A lone arginine, set between two phenylalanines on a helix, marked the binding site on this YqcC family protein from Shewanella. The rest of the site was largely nonpolar, with proline-bearing loops and a helical stretch carrying a glutamate and a histidine. The binder was a nanobody of 115 residues. All structures were models, and computation alone decided whether a replacement helped, harmed or left binding unchanged.

Target: MPYTSVLLLLNELEHALHRAGLWHSVAPKPQALASTAPFCCDTMSFDAWLQFIFLPRFTALLESGQPLPAMALAPMAEHVWGQQVEFAELISVITRLDDAVNAA

Starting nanobody: QVQLVESGGGLVQAGGSLRLSCAASGFTHTGSYDAWYRQAPGKEREWVAAIETVFGEMKYADSVKGRFTISRDNAKNTVYLQMNSLKPEDTAVYYCYVWYYDEYWGQGTQVTVSA

Here is the predicted structure of the unmutated complex.
Amino acid sequence: MPYTSVLLLLNELEHALHRAGLWHSVAPKPQALASTAPFCCDTMSFDAWLQFIFLPRFTALLESGQPLPAMALAPMAEHVWGQQVEFAELISVITRLDDAVNAA
Amino acid sequence: QVQLVESGGGLVQAGGSLRLSCAASGFTHTGSYDAWYRQAPGKEREWVAAIETVFGEMKYADSVKGRFTISRDNAKNTVYLQMNSLKPEDTAVYYCYVWYYDEYWGQGTQVTVSA
């Protein structure tokens, strides 16, 4: 399993989003997915982007066995949550995920 | 402190080509969101093309698909916009945009396409 540690971190990210109260019950409208902004930030929250776009697409990428891209989620996580101590664990998980992906 | 230096603009006849460059400094290369916008006189700034950092997907406005190509040289921290088959309606100031902890804009480079 060439990406086991990354898969575990994706699972940890999902759990961290739940613990932070940031897991959504309703998906964004299809039009929101057509955003041209970074992380669709003009049409959805970063946590919604993580849940509905990043997690499904990145899991599929890992399962395909294709080489992983360079990844930088932590800059956005710091931007949206960096001044709020209650999200420090979530930022930590995202930072570790970036590191694991970029080391693979 | 991120700095963006744009180059490659100028005057070109319709049907011609130009290559814009945007060299970034002041951030760690692990990927960023990189884009080009343009603004013609009297018009709103419009998005032209982007490279999404996580999946590396290149996206283009409908008005430039098939004519413009965005690319990135990660070793040089530079984003390019290759503009082919230029039309007078492509005349605008072109702005480099980078997202890395915050948004950053270049000062713009003029592209003028004569008939």
């Amino acid at each position: 399993m060439p990406y086991t540690s990354v898969l575990l971190l994706l699972n940890e990210l999902e759990h961290a989003l739940h613990r932070a109260g940031l897991w959504h019950s309703v998906a964004p409208k299809p039009q929101a997915l057509a955003s041209t902004a970074p992380f669709c930030c003009d049409t959805m929250s970063f946590d919604a982007w993580l849940q509905f776009i990043f997690l499904p697409r990145f899991t599929a990428l890992l399962e395909s066995g294709q080489p992983l891209p360079a990844m930088a989620l932590a800059p956005m996580a710091e931007h949206v949550w960096g001044q709020q101590v209650e999200f420090a664990e979530l930022i930590s998980v995202i930072t570790r995920l970036d590191d694991a992906v970029n080391a693979a | 402190q991120v700095q963006l230096v744009e180059s490659g603009g100028g005057l070109v006849q319709a049907g011609g080509s130009l290559r814009l460059s945007c060299a970034a400094s002041g951030f760690t290369h692990t990927g960023s969101y990189d884009a080009w916008y343009r603004q013609a006189p009297g018009k709103e700034r419009e998005w032209v093309a982007a490279i999404e950092t996580v999946f590396g997907e290149m996206k283009y406005a409908d008005s430039v698909k098939g004519r413009f190509t965005i690319s990135r040289d990660n070793a040089k921290n530079t984003v390019y916009l290759q503009m082919n088959s230029l039309k007078p309606e492509d005349t605008a100031v072109y702005y480099c945009y980078v997202w890395y902890y915050d948004e950053y804009w270049g000062q713009g480079t003029q592209v003028t396409v004569s008939a």

Residues are numbered sequentially along each chain, without an antibody numbering scheme. In the nanobody's CDR1, Tyr33 hydrogen-bonded to the backbone of target Thr36 and lay against Ala37 and Pro38, while framework Trp47 also met Thr36. CDR2 faced the target's phenylalanines and Arg57, and CDR3 reached from target Pro38 to His79. Each mutant was built on, and compared with, the best design so far, called the reference.

## Mutant 1: positions 33 and 54

Tyr33 to Val, together with Val54 to Leu, was predicted to weaken binding greatly. The mutant could not be placed reliably on the target, so its contacts were unknown. Valine lacked the reach and hydroxyl of the CDR1 tyrosine, while leucine may have fitted poorly where CDR2 Val54 had nestled among target Phe54, Phe58, Met71 and Leu73. The starting design remained the reference.

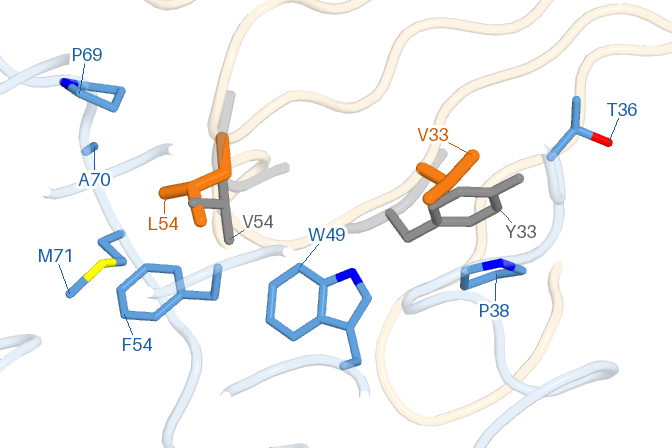
Tyr33 to Val and Val54 to Leu near target Thr36, Pro38, Phe54 and Met71, with old side chains gray, new ones orange and target residues blue. In every panel, a dashed line is a polar contact in that particular model; only those that persist from model to model count as bonds in the text.

## Mutant 2: positions 53 and 99

Thr53 to Pro and Trp99 to Phe brought a large predicted gain. In CDR2, proline kept the threonine's contact with target Phe39 and may have stiffened the loop. In CDR3, the smaller ring gave up Phe39 but still met target Pro38, Met76 and His79. The contacts alone did not explain the gain. Both replacements entered the reference.

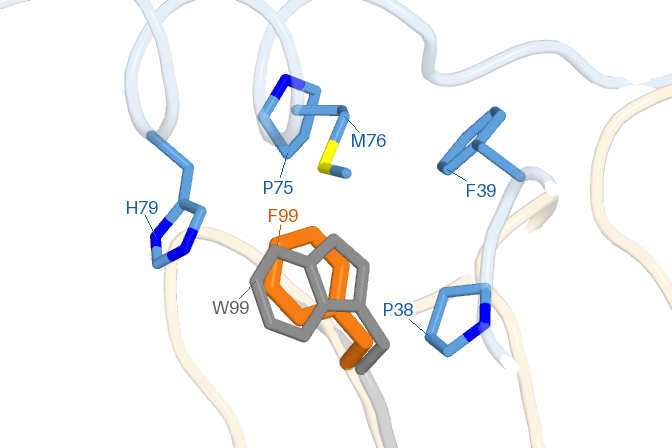
Trp99 to Phe among target Pro38, Phe39, Met76 and His79.

## Mutant 3: positions 31 and 55

With Gly31 to Ala and Phe55 to Glu, the nanobody was predicted to bind far worse. The CDR1 alanine gained contact with target Ala70, Met71 and Ala72. The CDR2 glutamate formed a salt bridge with target Arg57, but the old ring's packing against Phe54, Arg57 and Phe58 disappeared. An ion pair was probably poor compensation for burying that greasy surface.

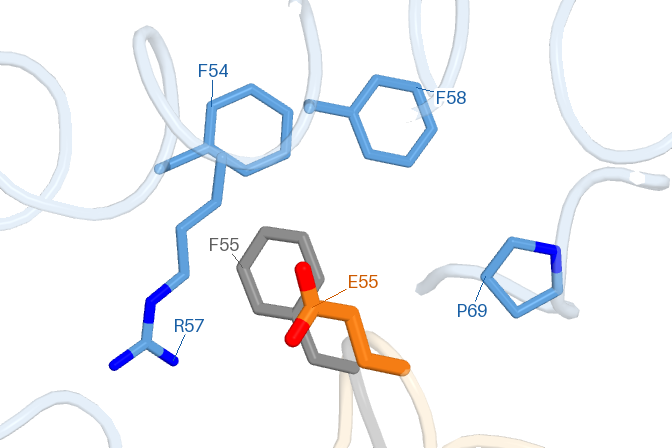
Phe55 to Glu beside target Phe54, Arg57 and Phe58.

## Mutant 4: positions 30 and 57

Thr30 to Ala and Glu57 to Asp were predicted to strengthen binding. The CDR1 alanine only grazed target Ala70, against which threonine had rested. The shorter CDR2 acid preserved the salt bridge to target Arg57, and nearby Lys59 gained a hydrogen bond to the backbone of target Ser35. CDR2 may have seated more closely, though neither replacement could be credited alone. Both were carried forward.

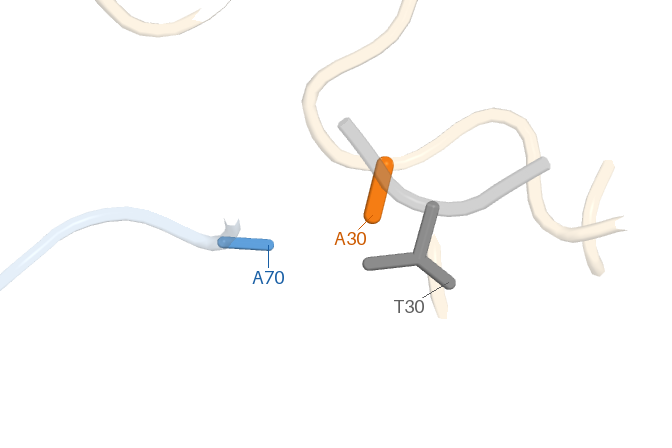
Thr30 to Ala next to target Ala70.

## Mutant 5: positions 100 and 101

A predicted loss followed Tyr100 to Trp and Tyr101 to Glu. Both new CDR3 side chains still touched target Pro75, and the backbone of residue 101 kept its hydrogen bond to target His79. The glutamate, however, lost contact with target Glu78, possibly through charge repulsion. Despite small additions elsewhere, binder Tyr97 also left target Pro38, and Lys59 lost its bond to the backbone of target Leu33.

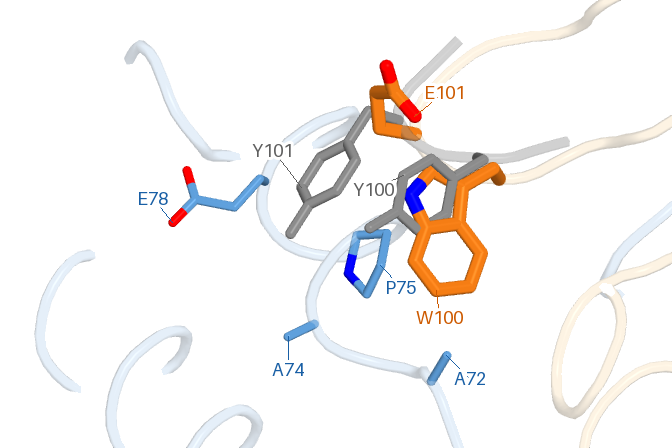
Tyr100 to Trp and Tyr101 to Glu near target Pro75 and Glu78.

## Mutant 6: positions 33 and 55

Tyr33 to Thr, paired with Phe55 to Trp, was predicted to diminish binding sharply. No trustworthy model of the complex emerged. Threonine offered a hydroxyl but was probably too short to bond to target Thr36 as tyrosine had, and tryptophan may have been too bulky beside target Phe54 and Phe58. Either could have been responsible.

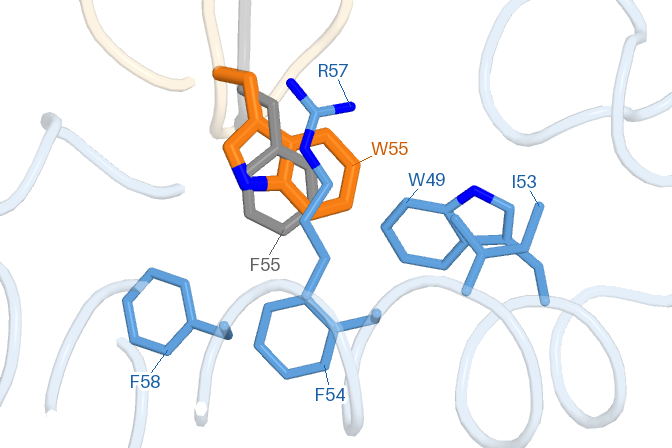
Phe55 to Trp near target Trp49, Phe54, Arg57 and Phe58.

## Mutant 7: positions 99 and 102

Phe99 to His and Asp102 to Gly produced a large predicted loss. Histidine kept target Pro38 but lost Met76 and His79, suggesting that a small polar ring suited this patch poorly. Glycine gave up a marginal contact with His79 and may have loosened CDR3. Binder Tyr97 lost its packing, and hydrogen bonds from Lys59 and Tyr101 went too.

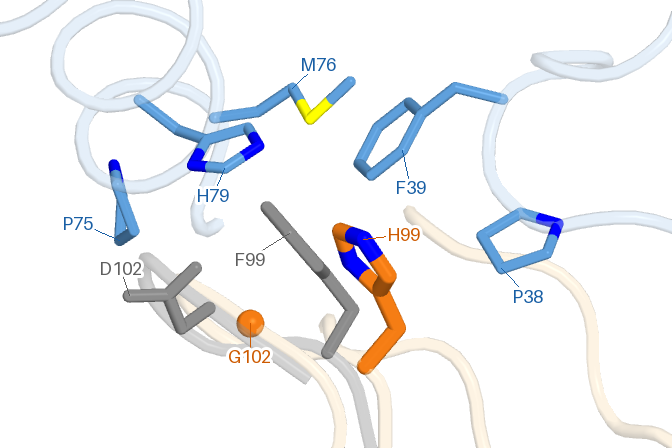
Phe99 to His and Asp102 to Gly near target Pro38, Met76 and His79.

## Mutant 8: positions 33 and 99

Binding was predicted to weaken greatly with Tyr33 to Leu and Phe99 to Leu. Binder Leu33 touched target Pro38 and Phe39 but made no hydrogen bond to Thr36, while Leu99 held target Met76 and His79 without reaching Pro38. The nanobody shifted, bringing its Trp47 and Ala50 onto Pro38 and breaking the bonds from Lys59 to the target backbone. Hydrophobicity alone apparently could not substitute for this pair of rings.

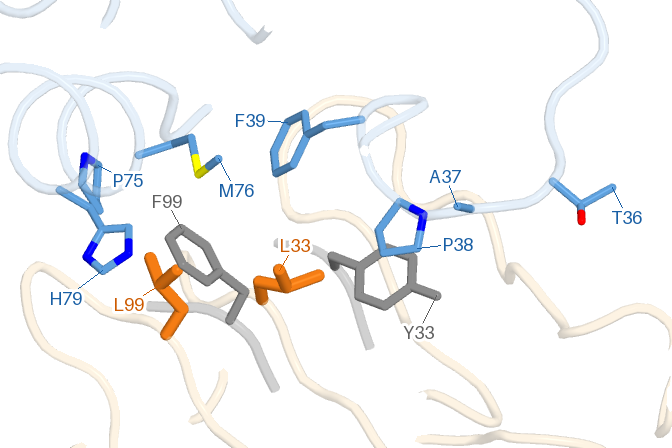
Tyr33 to Leu and Phe99 to Leu around target Thr36, Pro38, Phe39 and Met76.

## Mutant 9: positions 54 and 55

The mutant combining Val54 to Ile and Phe55 to Asp was predicted to bind much worse. Its position on the target was too uncertain for contacts to be read. Isoleucine added only one carbon, whereas aspartate put a charge where a ring had covered target Phe54 and Phe58. The acid was the likelier cause, although the two were not tested apart.

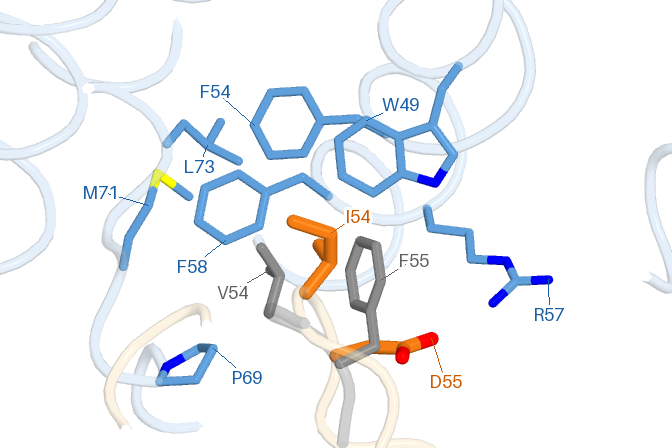
Val54 to Ile and Phe55 to Asp near target Phe54, Arg57, Phe58 and Met71.

## Mutant 10: positions 54 and 55

Val54 to Ala with Phe55 to Met was predicted to diminish binding severely. Alanine still met target Phe54 and Met71 but fell short of Phe58. Methionine touched the same residues as the phenylalanine had, namely target Phe54, Arg57 and Phe58. A smaller side chain beside a flexible one probably filled this aromatic patch less snugly.

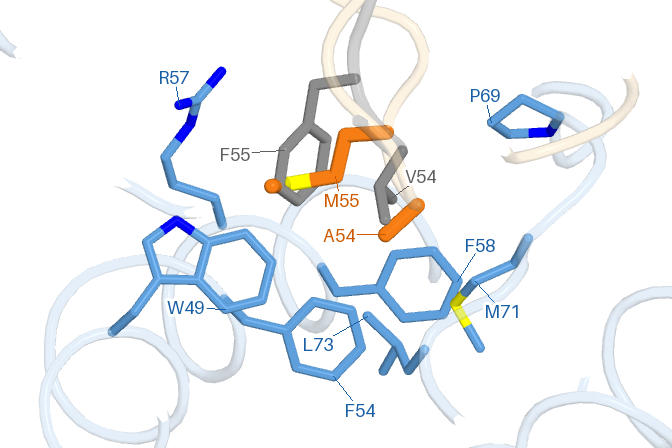
Val54 to Ala and Phe55 to Met against target Phe54, Phe58 and Met71.

## Mutant 11: positions 33 and 97

Tyr33 to Arg and Tyr97 to Asn led to a large predicted loss. Arginine preserved the hydrogen bond to target Thr36 and the contact with Pro38, but lost Ala37. The CDR3 asparagine no longer reached Pro38, and binder Tyr101 lost its bond to target His79. Proline stacks well against aromatic faces, so removing both tyrosines plausibly cost more than the surviving hydrogen bond could offset.

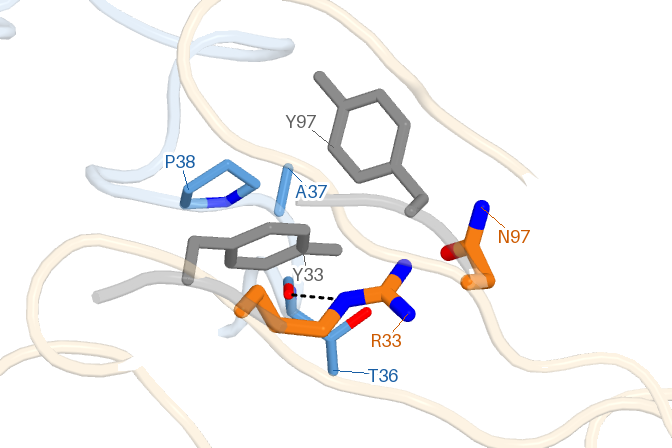
Tyr33 to Arg and Tyr97 to Asn beside target Thr36, Ala37 and Pro38.

## Mutant 12: positions 30 and 99

Ala30 to Ile and Phe99 to Trp were predicted to weaken binding. Isoleucine pressed against target Ala70, and tryptophan added target Phe39 and Pro75 to the phenylalanine's partners, while binder Tyr97 lost Pro38. The larger side chains touched more of the target without benefit, perhaps because one of them crowded its surroundings.

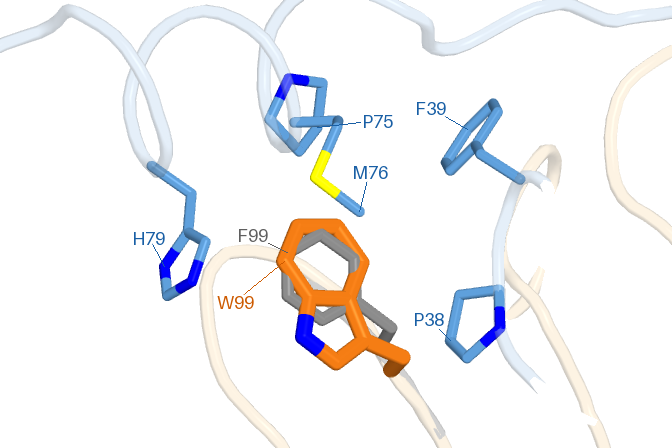
Phe99 to Trp among target Pro38, Phe39, Pro75, Met76 and His79.

## Mutant 13: positions 55 and 99

After Phe55 to Leu and Phe99 to Ile, the nanobody was predicted to bind far worse. The modelling gave no dependable complex. Both replacements stayed hydrophobic, but they removed the flat rings that had faced target Phe54 and Phe58 from CDR2, and Pro38, Met76 and His79 from CDR3. Shape probably mattered at one or both positions.

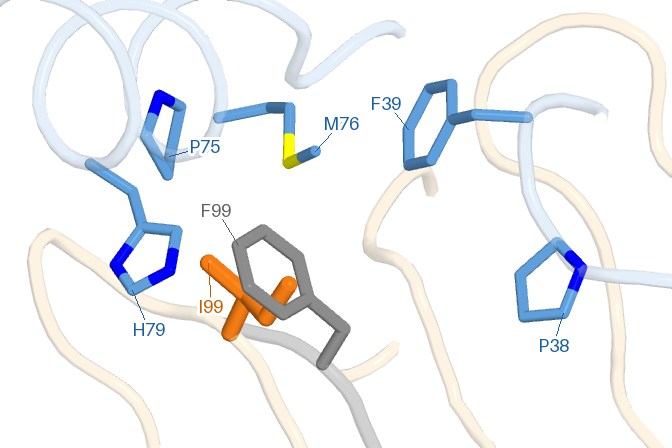
Phe99 to Ile near target Pro38, Met76 and His79.

## Mutant 14: positions 97 and 101

Tyr97 to His and Tyr101 to Arg gave a predicted loss. Arginine formed a salt bridge with target Glu78 while keeping the Pro75 contact and the backbone bond to His79. Histidine, however, made no lasting contact with target Pro38. The new ion pair, perhaps weakened by exposure to water, did not appear to repay the loss of the tyrosines.

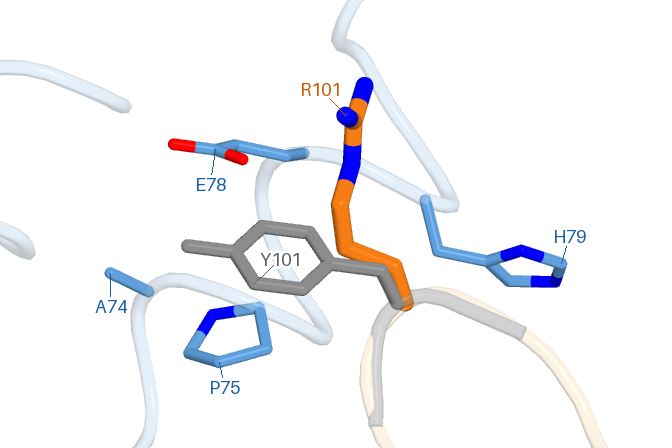
Tyr101 to Arg beside target Pro75, Glu78 and His79.

## Mutant 15: positions 29 and 99

His29 to Leu and Phe99 to Trp left predicted binding about the same. CDR1 residue 29 stayed clear of the target, and tryptophan met the same partners as phenylalanine, though binder Tyr97 again left target Pro38 and Tyr33 gained packing against target Thr36. Either ring thus seemed acceptable at 99, hinting that Ile30 drove the loss in mutant 12 and Pro53 the gain in mutant 2. The reference was retained.

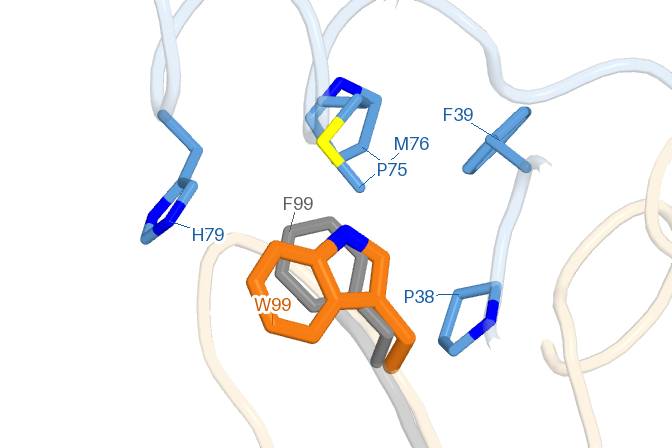
Phe99 to Trp facing target Pro38, Met76 and His79.

## Mutant 16: positions 34 and 103

Asp34 to Ser and Glu103 to Asp were predicted to boost binding. Neither position, in CDR1 and CDR3 respectively, made sustained contact with the target before or after, although binder Phe99 now reached target Pro75. The effect was presumably indirect, perhaps through loop shape or the removal of a negative charge next to Tyr33. This mutant became the reference.

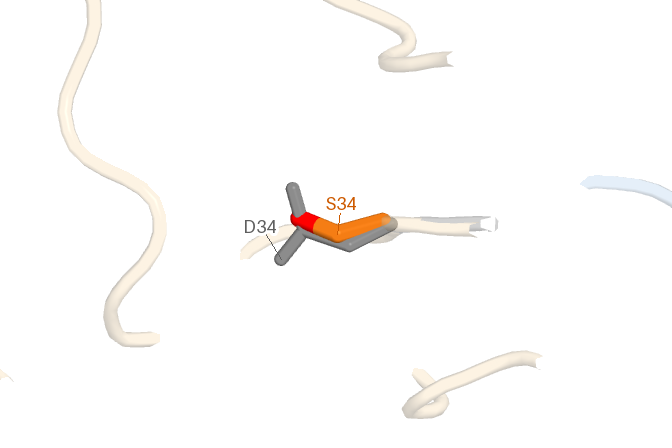
Asp34 to Ser, with no target residue close enough to be drawn.

## Mutant 17: positions 31 and 52

A large predicted loss accompanied Gly31 to Val and Glu52 to Tyr. Valine lay against target Ala70, Met71 and Ala72, which glycine had only brushed. The CDR2 tyrosine touched target Thr36 and bonded to its backbone. Yet binder Tyr97 lost target Pro38, and Phe99 traded target Pro75 for Phe39. The added bulk may have pushed CDR3 out of its preferred seat.

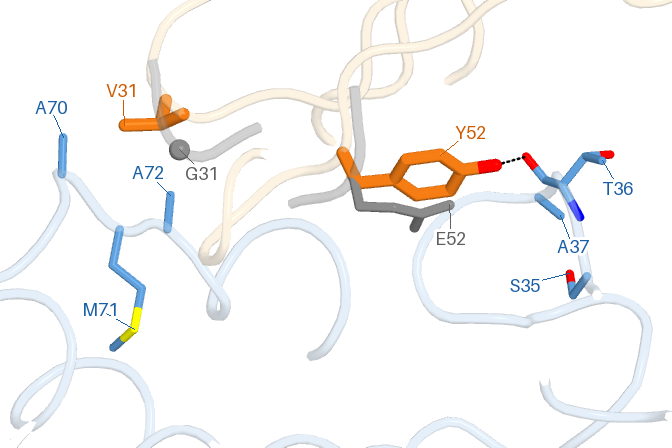
Gly31 to Val and Glu52 to Tyr near target Thr36, Ala70, Met71 and Ala72.

## Mutant 18: positions 53 and 54

Pro53 to Ser and Val54 to Lys were predicted to weaken binding markedly. Serine still touched target Phe39 but lacked proline's rigidity. Lysine kept target Phe54 and Met71 and exchanged Phe58 for Trp49, taking a charge into nonpolar surroundings, probably at a high cost in lost hydration. Binder Lys59 also lost its bond to target Leu33.

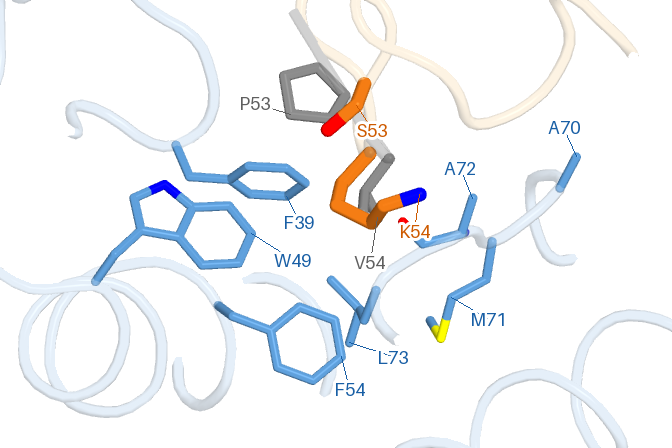
Pro53 to Ser and Val54 to Lys among target Phe39, Trp49, Phe54 and Met71.

## Mutant 19: positions 97 and 99

With Tyr97 to Phe and Phe99 to His, binding was predicted to diminish greatly. Phe97 only skimmed target Pro38. Histidine gained target Phe39 but lost Pro75 and His79, and despite some new packing elsewhere, binder Lys59 lost its bonds to the target backbone. As in mutant 7, the polar ring seemed a poor match, though it was never tested alone.

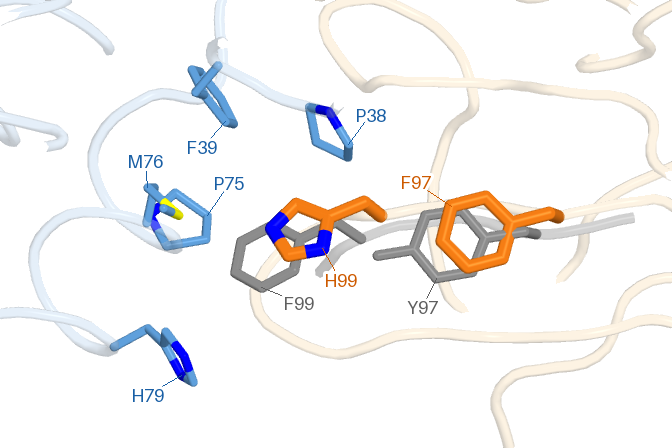
Tyr97 to Phe and Phe99 to His near target Pro38, Phe39, Met76 and His79.

## What the target favored

Mutant 16 was the best design overall, with a confidently modelled interface and a large predicted gain over the start. It carried Thr30 to Ala, Asp34 to Ser, Thr53 to Pro, Glu57 to Asp, Trp99 to Phe and Glu103 to Asp.

Final nanobody: QVQLVESGGGLVQAGGSLRLSCAASGFTHAGSYSAWYRQAPGKEREWVAAIEPVFGDMKYADSVKGRFTISRDNAKNTVYLQMNSLKPEDTAVYYCYVFYYDDYWGQGTQVTVSA

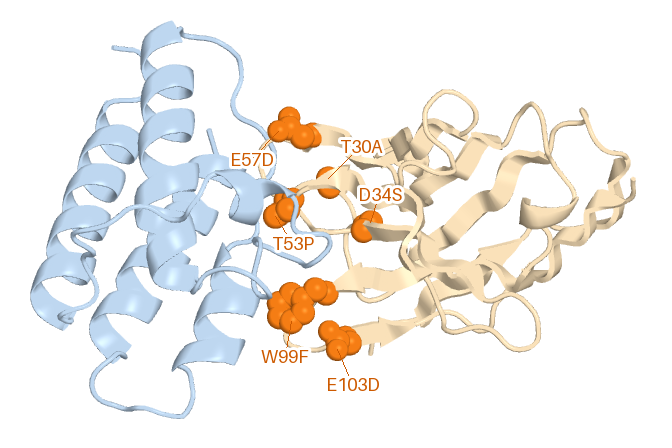
The final complex, with the target pale blue, the binder pale orange and side chains that differ from the start shown as orange spheres.

Because replacements came in pairs, the preferences at single positions were inferences. In CDR2, the predictions favored proline at 53 against target Phe39, compact valine at 54 and phenylalanine at 55 against target Phe54 and Phe58, and a short acid at 57 for target Arg57. Binder Lys59 secured the backbone of target Leu33 and Ser35.

Around target Pro38, the predictions favored aromatic rings: tyrosine at 33, which also bonded to target Thr36, tyrosine at 97, and phenylalanine or tryptophan at 99, extending to target Met76 and His79. Binder Tyr100 and Tyr101 covered target Pro75, and the small CDR1 residues Ala30 and Gly31 were preferred beside target Ala70.

The predictions disfavored charge at binder positions 54 and 55, histidine or aliphatic side chains at 99, and extra bulk at 30, 31 and 52. Above all, they argued against trading the interface's aromatic rings for salt bridges, even with a complementary charge within reach.